# Redesigning a minibinder for a SUI1 homolog

The target is the protein translation factor SUI1 homolog from the TACK group.

Target sequence: MVGIEEALGERIKPFDEKEVFEELSKEEQVITIRLETTRWDKQLTIIEGINPKEVNLAELAKKLKTYCACGGTVKNNAIMLQGDHRHKVYDYLTKNGFSKSSITII

Starting binder sequence: GIEDLAREVVDLSYRPVSDVEFDRFVRRLQERNGGVTEEQADELMKRYEDFIFENGVDSEEERIKAAIYALRLLQ

The two are predicted to dock like this:
Amino acid sequence: MVGIEEALGERIKPFDEKEVFEELSKEEQVITIRLETTRWDKQLTIIEGINPKEVNLAELAKKLKTYCACGGTVKNNAIMLQGDHRHKVYDYLTKNGFSKSSITII
Amino acid sequence: GIEDLAREVVDLSYRPVSDVEFDRFVRRLQERNGGVTEEQADELMKRYEDFIFENGVDSEEERIKAAIYALRLLQ
């Protein structure tokens, strides 16, 4: 009934901003794939921005290590792979449910 | 022991390492062999990383073995 139009700008209680933001974050999750250099000049591929509540990072890291044929670990909610595997990681993630629009290679 | 040091070698190869962290590692090496210099520790890590990256070693067990081998070269 009226409660609808009561939902006018002010009466229309803004949808819980936190809930809307959370939905947008899921769709707008920003995953970055970047390089970092070890102290001894080897390259590491660092994957950041994957939500650990939605993705088991240890399991994903295992799969990425196999796919890239490299070593790696999870630290501070980032996956770290030995070598420059940015494009292989991108390929794997997009084949396994991650939107291309949510991933940035740096 | 040498195995604890090897685990540290493996860990240091997975991340950027600060001067403070590296200095701690050097001190641990020196506790075992007081003649070890910072330059020797750098060379150890460089050779270890060269081996691991060039050969695509993907098992933690094999990384530990390689680290032990590298550490023994300091003796």

All structures and all effects of sequence changes described here are computed predictions, not measurements.

## Round 1: tyrosine in place of Asp11, isoleucine in place of Met45, serine in place of Phe53

Which way do these changes to the binder move predicted binding?

Result: Sharply downward, so the starting design stays.

The binder's Phe53 originally rests against target Lys42, Gln82 and Gly83, and its Met45 against target Trp40, while its Asp11 only grazes target Lys75. The variant cannot be placed reliably. Losing the large aromatic ring is a plausible cause, though its effect is not isolated.

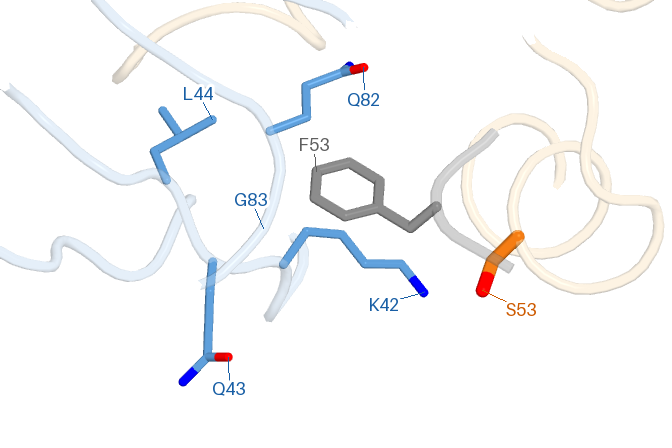
Serine in place of Phe53 near target Lys42, Gln82 and Gly83, with the old side chain gray, the new one orange and target residues blue. Only one of the repeated predictions is pictured each time, with dashes for its possible hydrogen bonds; a bond that most other predictions lack is treated as absent in the text.

## Round 2: alanine in place of Val57, leucine in place of Arg63

What does this pair do to binding?

Result: It leaves predicted binding about the same and is not kept.

Both binder positions are peripheral. Val57 brushes target Gly71 and Gln82, and alanine just as lightly meets target Lys65 and Gly72. Leucine gives up Arg63's faint contact with those glycines, so there seems little to lose.

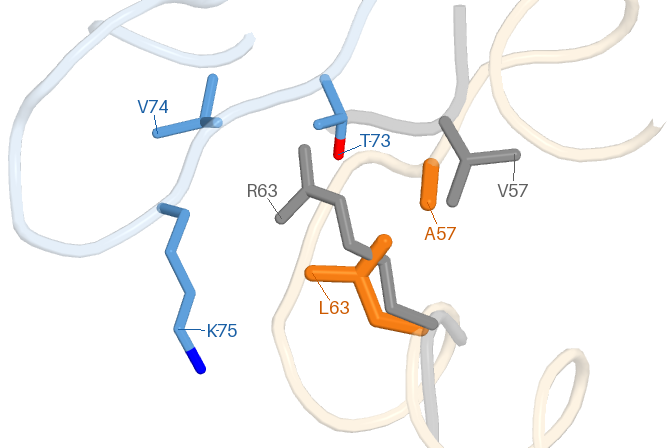
Alanine in place of Val57 and leucine in place of Arg63, with the old binder overlaid on the new pose near target Thr73, Val74 and Lys75.

## Round 3: leucine in place of Asp11, serine in place of Asp50

Gain, loss or no change?

Result: A predicted loss, and the starting design remains.

The binder's Asp50 forms a salt bridge with target Lys42, which neutral serine cannot do. That may matter more than the marginal contact of Asp11, but the variant has no dependable pose to check.

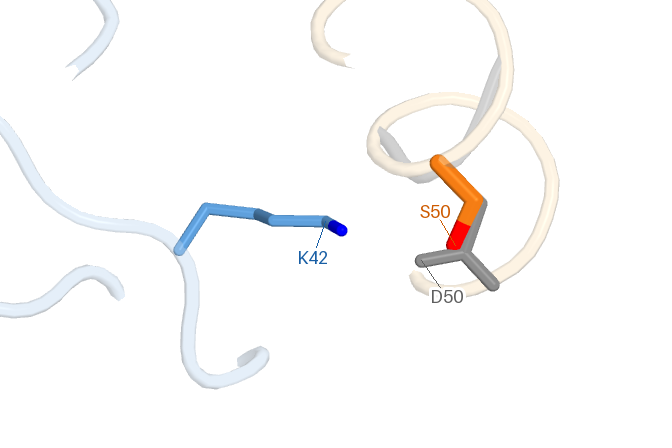
Serine in place of Asp50 beside target Lys42, overlaid on the earlier pose.

## Round 4: leucine in place of Glu49, glutamine in place of Glu62

In which direction does binding go?

Result: Downward in the prediction, so neither change stays.

The binder's Glu49 hydrogen-bonds to target Thr38 and lies against target Trp40 and Lys42, whereas its Glu62 has no lasting contact. Leucine cannot make that hydrogen bond, which may be why the variant's placement becomes uncertain.

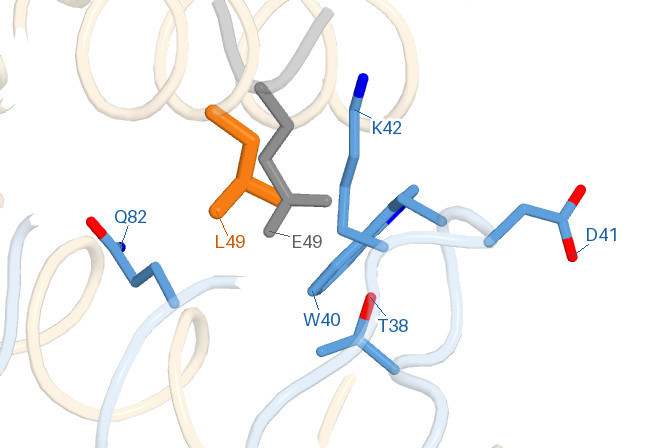
Leucine in place of Glu49 near target Thr38, Trp40 and Lys42.

## Round 5: asparagine in place of Ser13, phenylalanine in place of Tyr14, leucine in place of Arg63

How do these changes affect binding?

Result: They enhance predicted binding, and all three carry forward as the best design so far.

The binder's Tyr14 lies against target Gly72, Thr73 and Gln82. Phenylalanine, lacking the hydroxyl, contacts target Leu44 and Gln82, and the binder's Phe53 now reaches that leucine too. This hydrophobic packing may outweigh losing Ser13's hydrogen bond to target Gln82 and binder Asp42's salt bridge to target Arg39. Neither Asn13 nor Leu63 steadily touches the target.

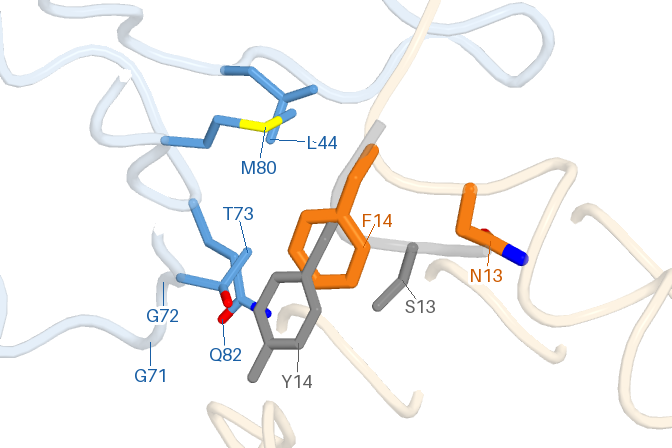
Phenylalanine in place of Tyr14 and asparagine in place of Ser13 near target Leu44, Thr73 and Gln82.

## Round 6: valine in place of Phe22, aspartate in place of Glu49, aspartate in place of Phe53

Is this a gain, a loss or neither?

Result: A large predicted loss, so the round 5 design stays.

The binder's Phe22 covers target Arg39 and Trp40, and its Phe53 covers target Lys42, Leu44 and Gln82. Both rings disappear, and the shorter acid at position 49 may not reach target Thr38. No reliable pose emerges, and any of the three could be responsible.

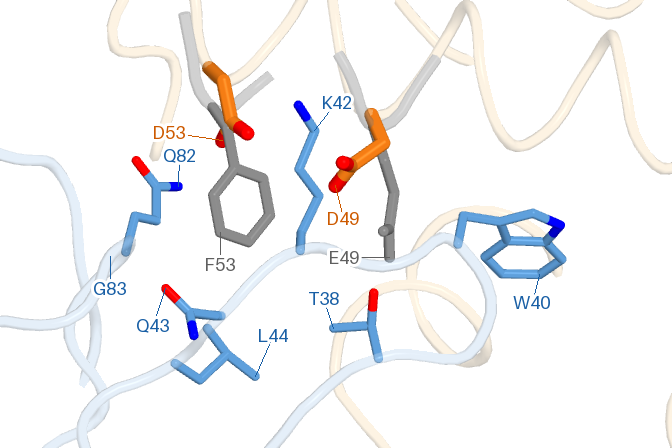
Aspartate in place of both Glu49 and Phe53, overlaid on the earlier pose near target Thr38, Lys42 and Leu44.

## Round 7: valine in place of Leu12, aspartate in place of Ser18, alanine in place of Asp19

Which way does binding move for this variant?

Result: Steeply downward in the prediction, and the changes are dropped.

The binder's Leu12 leans on target Trp40, and its Asp19 pairs with target Arg39, which Ser18 only skims. With the variant's position unresolved, one reading is that an acid at 18 cannot replace the one at 19. The shorter valine may also cost packing.

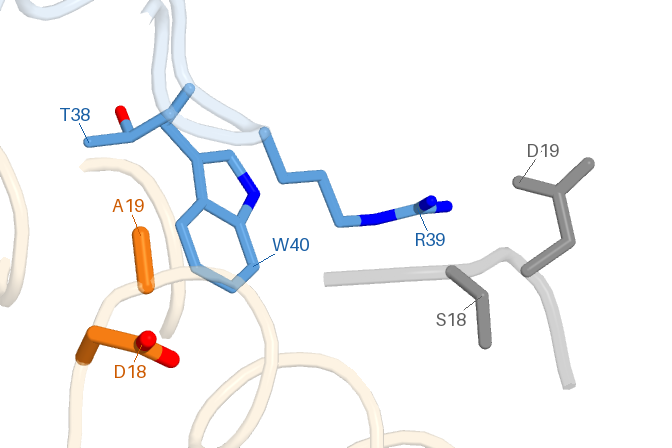
Alanine in place of Asp19 and aspartate in place of Ser18, overlaid on the earlier pose near target Arg39 and Trp40.

## Round 8: arginine in place of Glu49, glutamine in place of Val57, serine in place of Asp58

What do these changes do to binding?

Result: They greatly impair predicted binding and are discarded.

In the best design so far, Val57's backbone hydrogen-bonds to target Gln82, and Asp58 engages target Lys65 and the backbone of Gly72. Serine cannot keep the salt bridge to that lysine, and arginine would put positive charge beside target Lys42. Either could explain why no convincing pose is found.

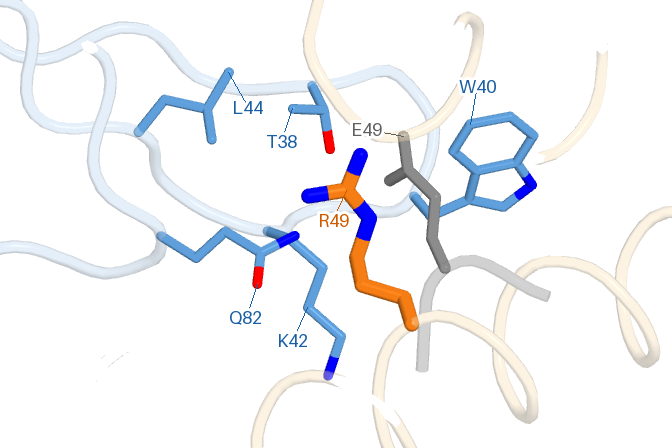
Arginine in place of Glu49 near target Thr38, Trp40 and Lys42.

## Round 9: tyrosine in place of Phe22, leucine in place of Lys46

Gain, loss or no change from this pair?

Result: A predicted loss, leaving the round 5 design ahead.

Both new side chains keep the old partners: target Arg39 and Trp40 for tyrosine, and target Trp40 for leucine. Yet the binder shifts, gaining backbone hydrogen bonds to target Lys75 while its Asp42 and Glu49 let go of target Trp40. A disturbed fit around the tryptophan may be the cost.

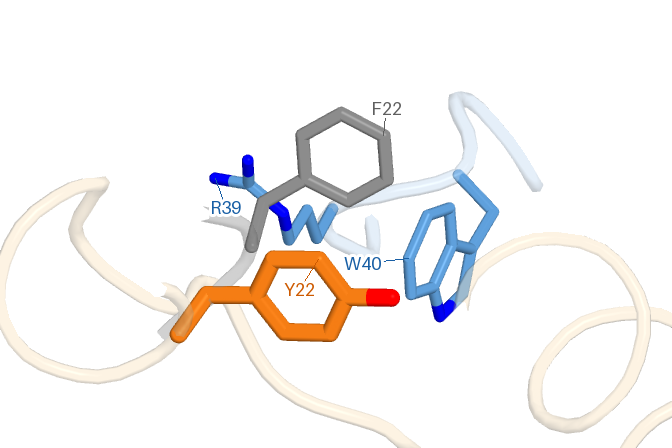
Tyrosine in place of Phe22 beside target Arg39 and Trp40.

## Round 10: aspartate in place of Ser18, glutamine in place of Glu49

Does binding move up, down or not at all?

Result: Down in the prediction, so neither change is kept.

Glutamine preserves Glu49's contacts, including the hydrogen bond to target Thr38, and binder position 18 still only grazes target Arg39. Elsewhere, the binder's Asp58 loses its hydrogen bond to target Gly72. The local contacts do not explain the drop, though removing negative charge near target Lys42 might.

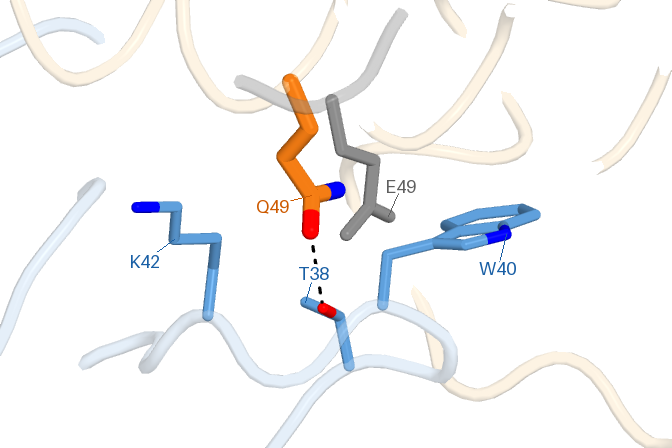
Glutamine in place of Glu49 near target Thr38, Trp40 and Lys42.

## Round 11: alanine in place of Asn13, valine in place of Ile52

What effect does this pair have on binding?

Result: It greatly enhances predicted binding, giving a new best design so far.

Where Asn13 has no steady partner, Ala13's backbone hydrogen-bonds to target Lys75. Where Ile52 hardly reaches target Gln82, Val52 sits against target Thr73. The binder shifts, adding backbone hydrogen bonds from its Val10 and Asp11 to target Lys75 and from its Arg15 to the backbone of target Arg39, while giving up some contacts with target Gln82 and Gly72. The smaller side chains may allow a better seating, but neither can be credited alone.

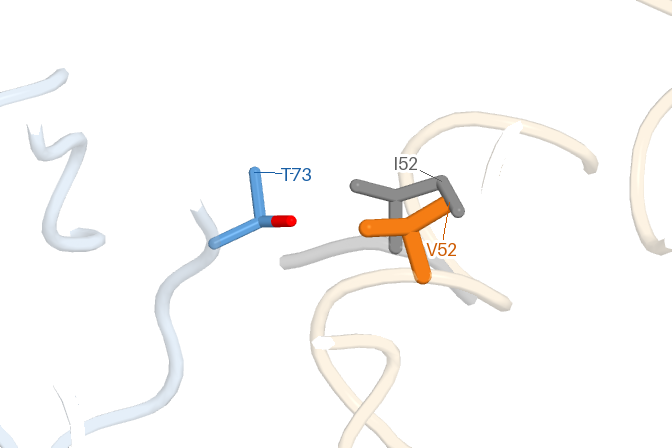
Valine in place of Ile52 beside target Thr73, with the old binder overlaid on the new pose.

## Round 12: glutamate in place of Arg15, lysine in place of Gly56, aspartate in place of Glu60

Do these bring a gain, a loss or no change?

Result: A large predicted loss, so the round 11 design stays.

The binder's Arg15 sits near the like-charged target Lys75, and glutamate does create a salt bridge there. However, the pose moves and the backbone hydrogen bonds to that lysine vanish, apparently a poor trade. Asp60 also loses Glu60's hold on target Lys75 and Asn76, while Lys56, like the glycine, makes only glancing contact.

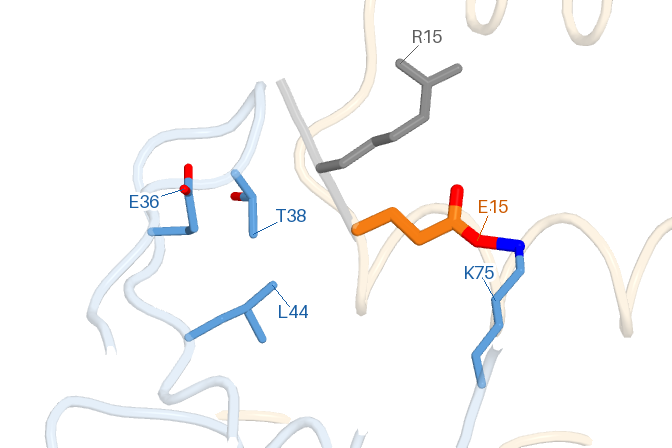
Glutamate in place of Arg15 near target Glu36 and Lys75.

## Round 13: glutamate in place of Arg15, serine in place of Gln40, leucine in place of Glu49

Where does binding head for this variant?

Result: Far downward in the prediction, and nothing carries forward.

The binder's Glu15 again pairs with target Lys75 as the backbone bonds to that lysine break. Its Leu49 still touches target Trp40 and Lys42 but lacks the hydrogen bond to target Thr38. Binder position 40 has no steady contact either way, making the other two changes likelier causes.

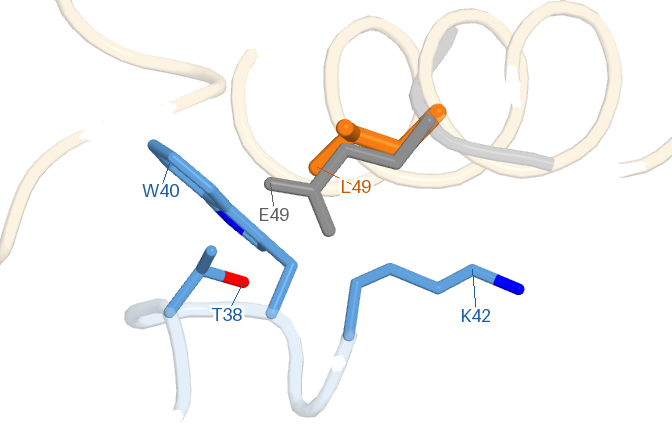
Leucine in place of Glu49 near target Thr38, Trp40 and Lys42, with the old binder overlaid on the new pose.

## Round 14: serine in place of Ala13, tyrosine in place of Phe14

What does restoring these starting residues do to binding?

Result: It severely impairs predicted binding, so Ala13 and Phe14 stay.

Phe14 nestles against target Leu44, Thr73 and Met80, whereas tyrosine returns to target Gly72, Thr73 and Gln82. Serine only brushes target Thr38 and Leu44, and the shifted binder loses backbone bonds to target Lys75 and Arg39. Val52 is still present, so it seems unable to hold the newer pose alone.

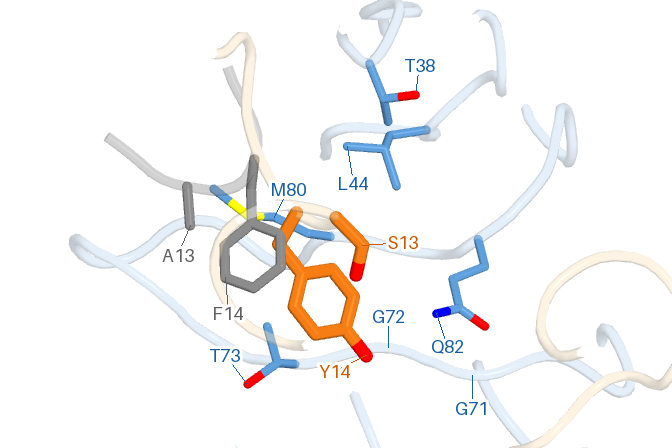
Tyrosine in place of Phe14 and serine in place of Ala13 near target Leu44, Thr73, Met80 and Gln82.

## Round 15: leucine in place of Asp11, threonine in place of Asp42, glutamate in place of Lys46

Gain, loss or no change here?

Result: A predicted loss, and the variant is set aside.

The binder's Leu11 keeps the backbone bond to target Lys75, and its Glu46 still lies along target Trp40. Threonine, however, loses Asp42's hydrogen bond to that tryptophan. This may explain the decline, which comes despite a new salt bridge from binder Glu49 to target Lys42.

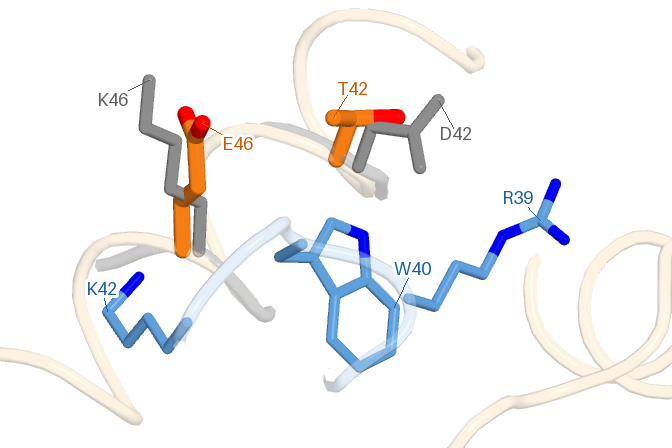
Glutamate in place of Lys46 and threonine in place of Asp42 near target Arg39, Trp40 and Lys42.

## Round 16: alanine in place of Leu12, alanine in place of Asp19, histidine in place of Glu60

Which direction does binding take?

Result: Sharply downward in the prediction, so the round 11 design remains.

By now the binder's Leu12 makes only light contact, but its Asp19 pairs with target Arg39 and its Glu60 holds target Lys75 and Asn76. The variant has no trustworthy pose. As in round 7, losing the Asp19 salt bridge is a reasonable suspect, though not the only one.

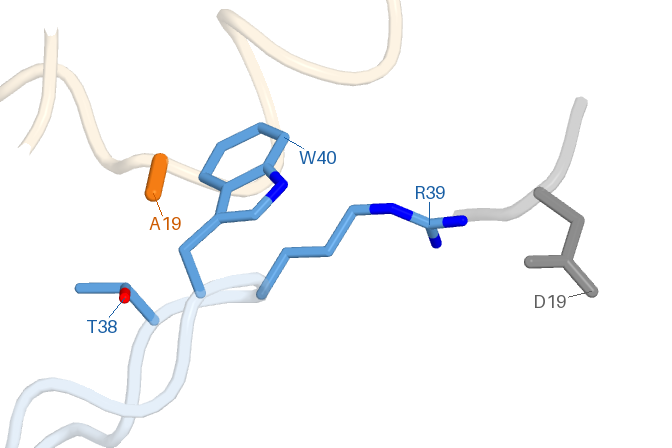
Alanine in place of Asp19, overlaid on the earlier pose near target Arg39 and Trp40.

## Round 17: tyrosine in place of Phe14, glutamate in place of Val20, methionine in place of Glu49

How do these changes alter binding?

Result: They greatly weaken predicted binding and are not kept.

Tyrosine leaves target Leu44 and hydrogen-bonds to target Gln82, and the shifted binder loses its backbone bonds to target Lys75. Methionine retains Glu49's packing without its hydrogen bond, while binder position 20 stays out of steady contact. Together with round 14, this suggests that the hydroxyl favors a poorer seating.

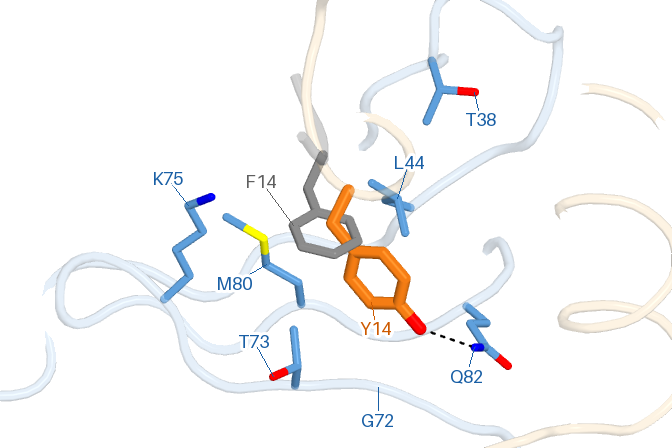
Tyrosine in place of Phe14 near target Leu44, Thr73, Met80 and Gln82.

## Round 18: glutamate in place of Val17, isoleucine in place of Met45

Is this pair a gain, a loss or neither?

Result: A large predicted loss, so both changes are dropped.

The binder's Val17 rests against target Arg39 and Trp40, with a backbone bond to the arginine. Glutamate gains a salt bridge there but loses that bond and the tryptophan contact. Binder Arg15 and Asp19 also lose their bonds to the arginine, and binder Phe22 leaves the tryptophan. Isoleucine, like Met45, still touches target Trp40, so glutamate looks the likelier cause.

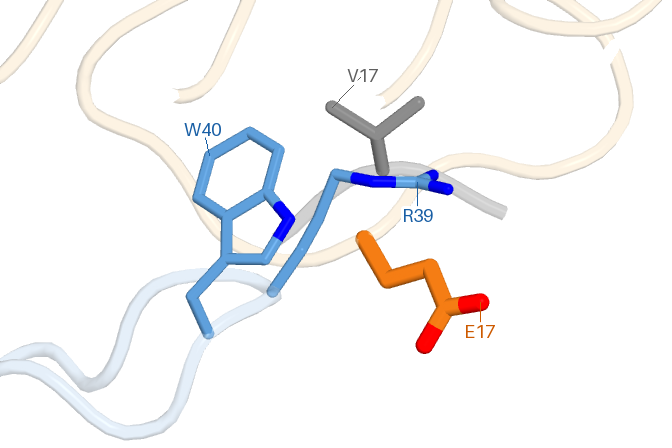
Glutamate in place of Val17 beside target Arg39 and Trp40.

## The final design

The overall best comes from round 11 and is predicted to bind far better than the start. It carries alanine in place of Ser13, phenylalanine in place of Tyr14, valine in place of Ile52 and leucine in place of Arg63.

Final sequence: GIEDLAREVVDLAFRPVSDVEFDRFVRRLQERNGGVTEEQADELMKRYEDFVFENGVDSEEELIKAAIYALRLLQ

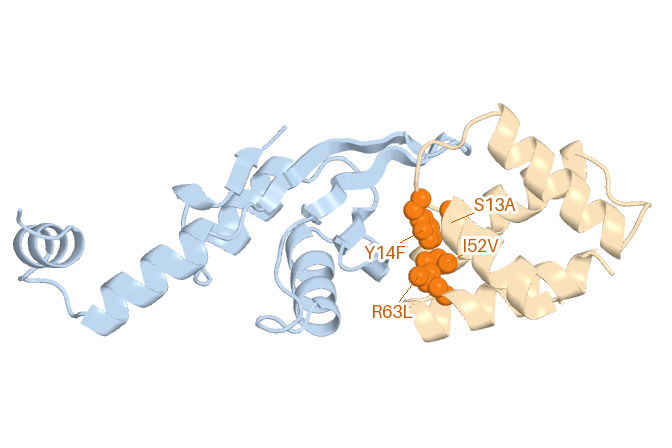
The final complex, with the target pale blue, the binder pale orange and side chains that differ from the start as orange spheres.

## What this target wants from a binder

The predictions favor enclosing target Arg39 and Trp40. The binder does this with hydrophobic Val17, Phe22 and Met45, the long side chain of Lys46, a salt bridge from Asp19 and a hydrogen bond from Asp42. Nearby, target Thr38 and Lys42 suit glutamate at binder position 49 and an acid at 50.

Around target Leu44, Thr73 and Met80, the favored binder has phenylalanine at 14 and 53 and compact residues at 13 and 52. In that pose, its backbone at 10, 11 and 13 hydrogen-bonds to target Lys75, while its acids at 58 and 60 reach target Lys65 and Asn76.

Because changes come in groups, advice on single positions remains inference. Still, the predictions argue against removing the interface rings or adding hydroxyls at 14 or 22, replacing Glu49 or Asp19, and adding salt bridges at 15 or 17 at the expense of backbone hydrogen bonds.